The target is a bacterial DUF1330 domain-containing protein, possibly a single domain of it, with this sequence: MAKGYWIGRVDVIDLEKYQTYVAANAAPFKEYGARFLVRGGEFEIGEGDARSRNVVIEFPSYDKALACYRSAGYQAAKALRDGASVADIIVIGGYDGAQPGD

The starting design is a helical minibinder of 75 residues: SIEEEMEKLLKELSKELKKEDFDLKKFAKIVASRVLAVQKKLKKKGYSEEDILEAMGKMFEELQKAMKEAEEERR

The site lies on the target's helices. It is rich in alanines, including A24, A27, A72, A76 and A79, which form a nonpolar surface with P28, G73 and L80. Polar residues such as E16, T20 and E31 also belong to it. The binder meets this site with helices 2 and 3.

All structures and binding effects here are computational predictions, not experimental measurements. Each mutant is made from, and compared with, the template, meaning the best design so far. Replacements are carried forward only when the mutant improves on it.

In E49L/G57A, both replacements fall in helix 3, where E49 sits near the like charge of target E16 and G57 only grazes target A23. For binding to the target, the pair is predicted to be beneficial. L49 now rests against E16, A57 meets A23, and binder L36 gains contact with target L80. Relief of charge repulsion and the filling of a small gap may both contribute. This mutant becomes the template.

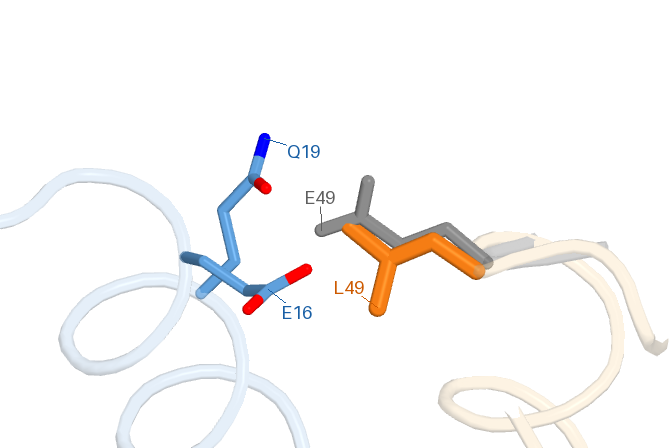
E49L beside target E16 and Q19, with the old side chain in gray, the new one in orange and target residues in blue. Only one of the repeated predictions is pictured each time, with dashes for its possible hydrogen bonds; only those that persist from model to model count as bonds in the text.

I2L/M67I changes I2 in helix 1, which has no lasting target contact, and M67 in helix 3, which lies against target A72 and G73. The modelled complex holds together far more tightly than the template's. L2 stays off the target, and I67 keeps only A72. A compact, less flexible side chain may suit that spot, though the contacts do not explain so large a gain or apportion it. Both replacements are kept.

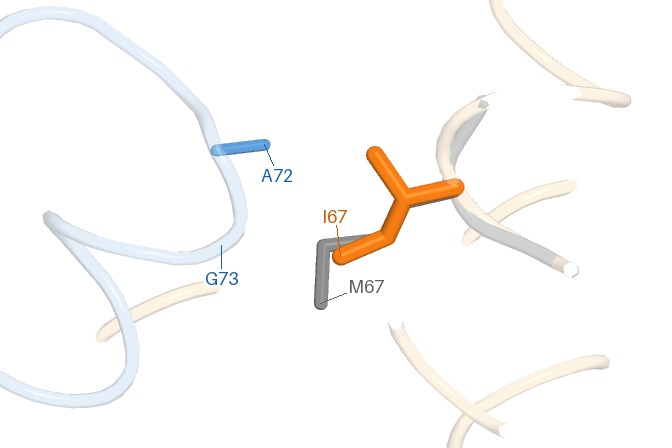
M67I with target A72 and G73.

E61N/I67V alters two helix 3 residues: E61, which skims target A27, and I67, which rests on target A72. Modelled with the target, this mutant appears to be a weaker binder. N61 and V67 retain those contacts, but binder A57 loses target A23. Valine, one carbon smaller than isoleucine, may cover A72 less well, although N61 could share the cost.

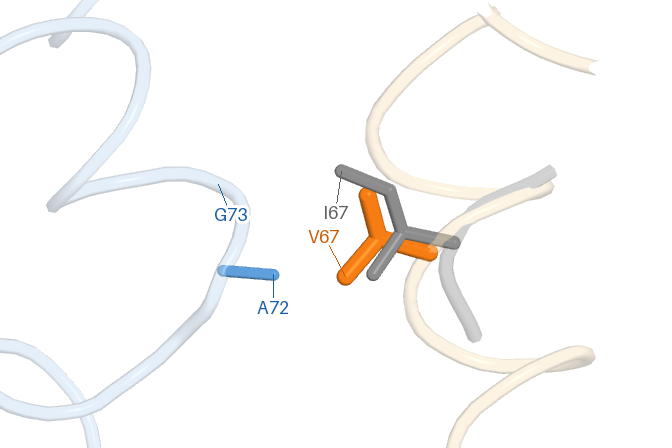
I67V with target A72 and G73.

L53M/Q64E replaces L53, which lies along target Q19, T20 and A23, and Q64, which covers target A27, P28 and E31. Versus the template, this helix 3 mutant is predicted to bind about equally well. M53 gives up A23, and E64 keeps its partners while bringing a negative charge close to E31. Binder K68 gains packing and a hydrogen bond with target Y32, perhaps offsetting those drawbacks. The template is unchanged.

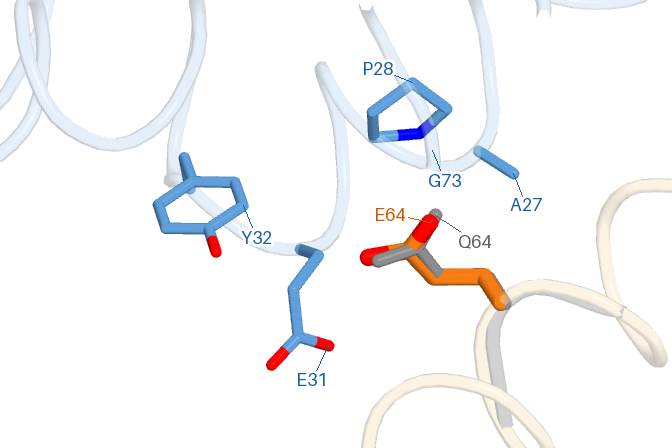
Q64E among target A27, P28, E31, Y32 and G73.

I67Q/E71D changes the isoleucine on target A72 and, a turn further along helix 3, a glutamate that brushes the same alanine. Under these replacements, predicted affinity moves sharply downward. Q67 still meets A72 and hydrogen bonds to the backbone of target G73, while D71 has no stable contact. The new bond may not repay the cost of stripping water from a polar amide.

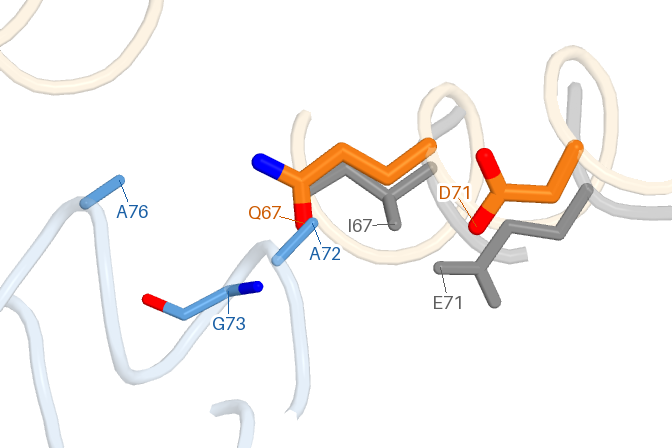
I67Q/E71D near target A72, G73 and A76.

L17A/K25E involves binder L17 in helix 1 and K25 in helix 2, neither in sustained contact with the target. The computed result is tighter binding. The new residues also stay clear, but binder F27 gains target A72 and binder L53 loses target A23. The effect is presumably indirect, perhaps through the way the binder's helices settle together. This mutant is the new template.

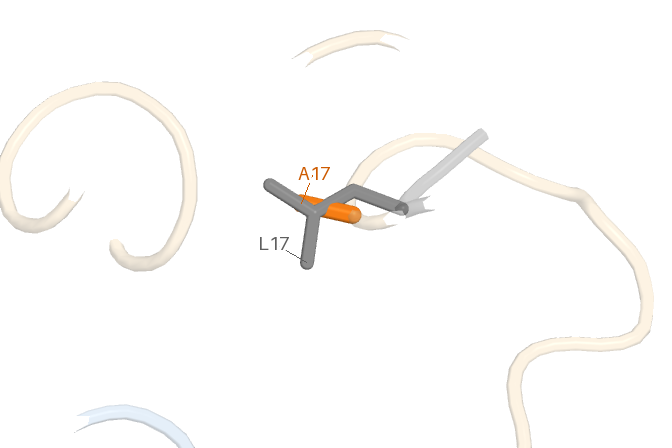
L17A in the binder, with no target residue near enough to be drawn.

L24F/F27Y acts on helix 2, where L24 touches target A72 and Q75, and F27 also touches A72. The pair is predicted to be very harmful to binding. F24 holds only Q75, Y27 leaves the interface, and binder I67 loses A72 as well. The larger side chains probably disrupt the nonpolar cluster around that alanine.

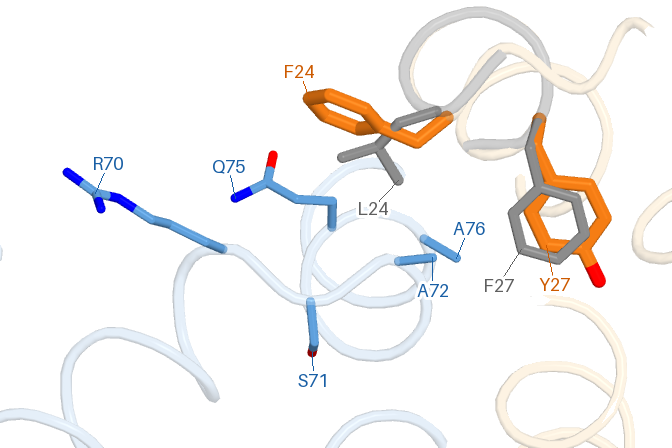
L24F/F27Y with target R70, S71, A72, Q75 and A76.

F60Y/E61M replaces neighbors in helix 3: F60 spans target A24 and L80, while E61 just reaches target A27. The resulting complex is computed to be less tightly bound than the template's. Y60 keeps A24 but loses L80, M61 spreads over target A26, A27 and K30, and binder L53 regains target A23. The added hydroxyl may be a poor match for this nonpolar patch, outweighing the extra contacts.

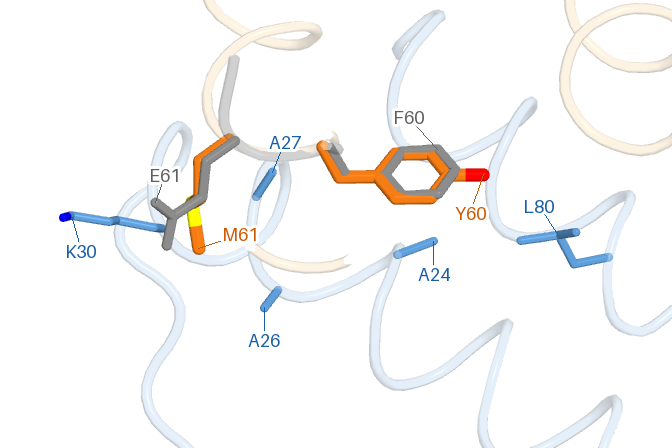
F60Y/E61M with target A24, A26, A27, K30 and L80.

V31W/A32M changes V31, which sits on target A76, and A32, which faces target A79 and L80. In the model, this helix 2 mutant looks like a much weaker binder. W31 touches target A76, A77 and L80 and hydrogen bonds to the A76 backbone, while M32 keeps the alanine's partners. However, binder F60 loses L80, and binder F27 and I67 lose target A72. The added bulk seems to displace existing packing.

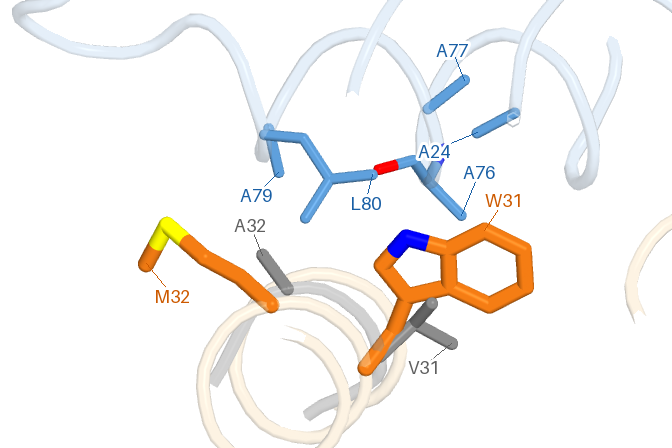
V31W/A32M with target A24, A76, A77, A79 and L80.

F27Y/V31I replaces the helix 2 residues resting on target A72 and A76, respectively. Versus the template, it is expected to be by far the weaker binder. I31 keeps A76, but neither Y27 nor binder I67 holds A72. Both mutants containing F27Y show this loss, which casts suspicion on the tyrosine, though neither tests it alone.

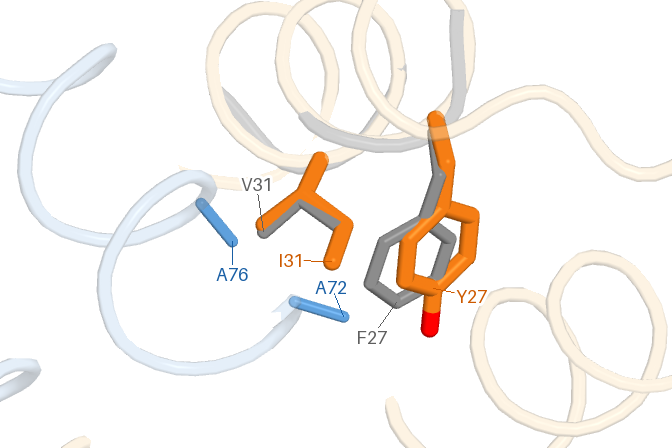
F27Y/V31I with target A72 and A76.

A32Y/K43N changes A32, next to target A79 and L80, and K43, which forms a salt bridge from helix 2 to target E16. With this pair, computed affinity falls. The binder's Y32 keeps only A79, N43 makes no lasting contact, and binder L36 loses L80. Binder F27 also moves from target A72 to A76. Crowding and the missing charge pair are both plausible causes.

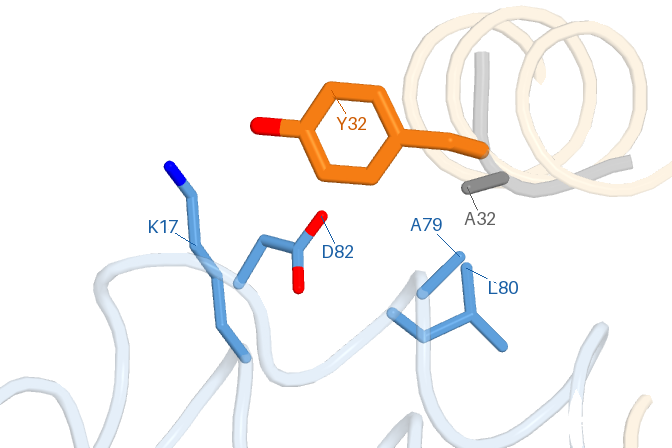
A32Y with target K17, A79, L80 and D82.

A32I/A57Y replaces two binder alanines, A32 against target A79 and L80, and A57 against target A23. The calculation gives much weaker binding. I32 retains its partners, while Y57 meets target A26 instead of A23. Again binder L36 loses L80 and F27 slides from target A72 to A76, suggesting that one or both larger residues disturb the fit of the helices.

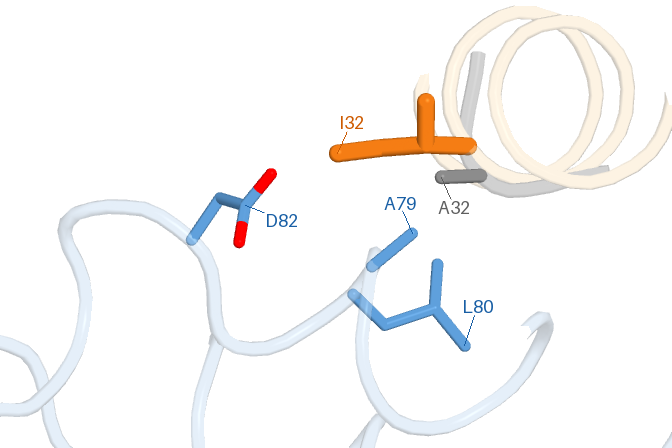
A32I with target A79, L80 and D82.

A28Y/E61R alters A28 in helix 2, lightly touching target Q75, A76 and A79, and E61, at the edge of target A27. The predicted effect on binding is strongly harmful. Y28 now presses against those same neighbors, while R61 remains marginal. The contacts do not explain the loss, though the ring may be too large for the space between the helices.

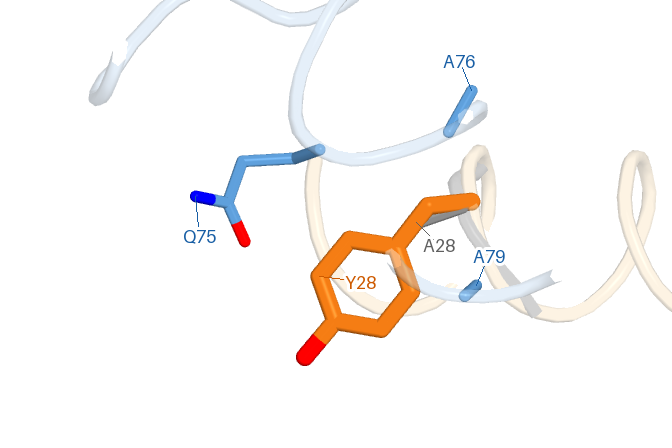
A28Y with target Q75, A76 and A79.

A57K/E61V changes A57, in contact with target A23, and E61, which skims target A27. The modelled complex is about as tight as the template's. K57 only brushes target A23 and A26, and V61 hardly reaches A27. These helix 3 positions seem peripheral enough to accept some variation. Neither replacement is kept.

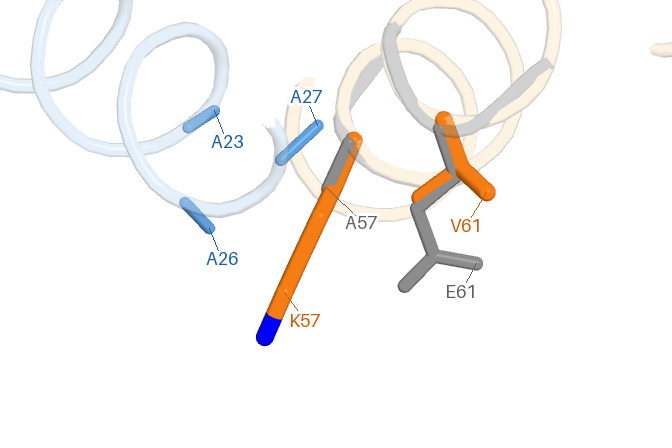
A57K/E61V with target A23, A26 and A27.

E61Y/Q64Y replaces the same glutamate near target A27, along with Q64, which lies over target A27, P28 and E31. Modelled in the complex, the mutant appears to bind much more weakly. Y61 settles on A27 and Y64 adds target G73, but binder F27 and I67 both lose target A72. The rings may win their contacts at the expense of that cluster.

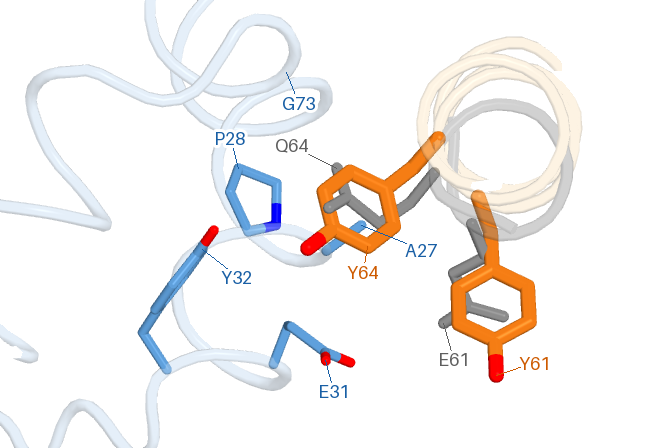
E61Y/Q64Y with target A27, P28, E31, Y32 and G73.

A32M/K43R changes the alanine facing target A79 and L80 and the lysine that lies against target E16 and pairs with its charge. Versus the template, this is predicted to be a far weaker binder. M32 keeps both partners, and R43 preserves the salt bridge without the packing. Binder F27 shifts from target A72 to A76, as in the earlier mutants enlarging A32, so bulk there is a likely contributor.

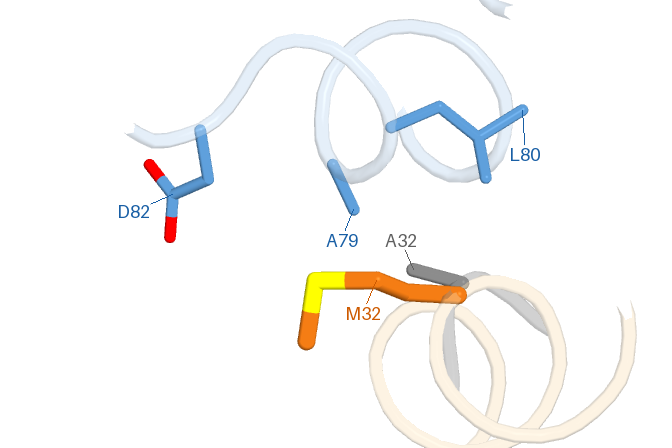
A32M with target A79, L80 and D82.

V31D/A32L replaces V31, on target A76, and A32, on target A79 and L80. Under this pair, predicted affinity drops steeply. The binder shifts on the target, leaving D31 without a stable contact and L32 touching only L80. Binder L24 loses target Q75, F27 trades A72 for A76, and V35 loses L80, while binder L36 and M56 reach target E16 and T20, respectively. A charge facing a nonpolar surface, with extra bulk beside it, probably unseats helix 2.

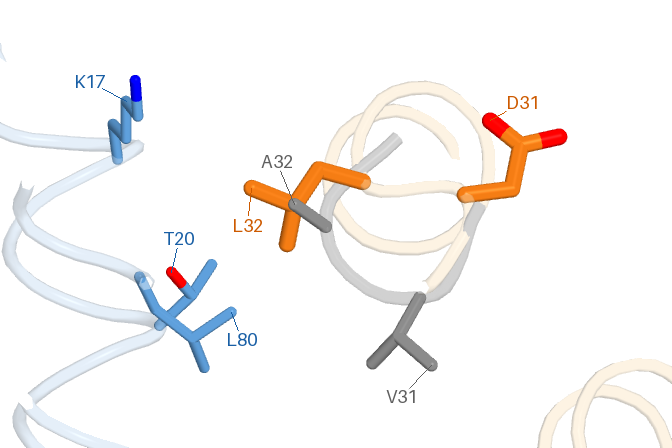
V31D/A32L with target K17, T20 and L80, the old binder superimposed on the new pose.

The best design overall is I2L/L17A/K25E/E49L/G57A/M67I. It is predicted to bind far better than the starting design, and its interface is modelled with confidence. Its sequence is: SLEEEMEKLLKELSKEAKKEDFDLEKFAKIVASRVLAVQKKLKKKGYSLEDILEAMAKMFEELQKAIKEAEEERR

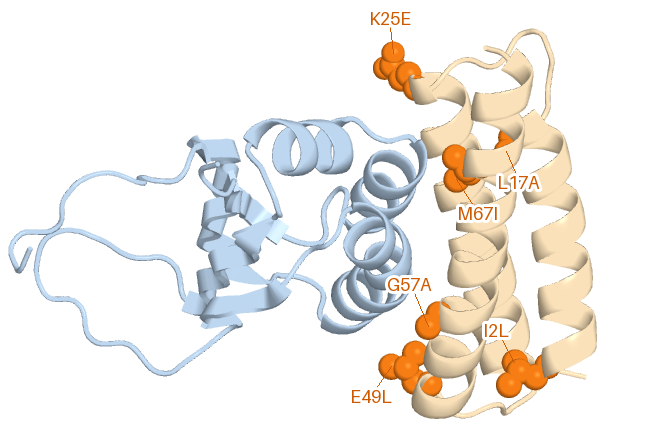
The whole final complex, with the target in pale blue, the binder in pale orange and side chains that differ from the start as orange spheres.

The predictions favor a binder that fits nonpolar side chains closely to this alanine-rich surface. Binder L24, F27 and I67 surround target A72, V31 covers target A76, and A32, V35, L36 and F60 gather around target L80. Binder L53, A57 and Q64 extend the packing along the target from Q19 to E31. Polar contacts come from binder Q39, hydrogen bonded to target T20, and from K43 and K68, paired with target E16 and E31. Leucine at binder position 49 is favored over an acid near target E16, at least together with A57. Away from the interface, binder A17 and E25 are favored as a pair.

The predictions disfavor mutants that enlarge binder A28, V31 or A32, put tyrosine at 27, 60 or 64, or place a polar side chain at 31 or 67, although every such replacement comes with a second one. Extra contacts alone are a poor guide, especially when they cost the existing packing around target A72 and L80.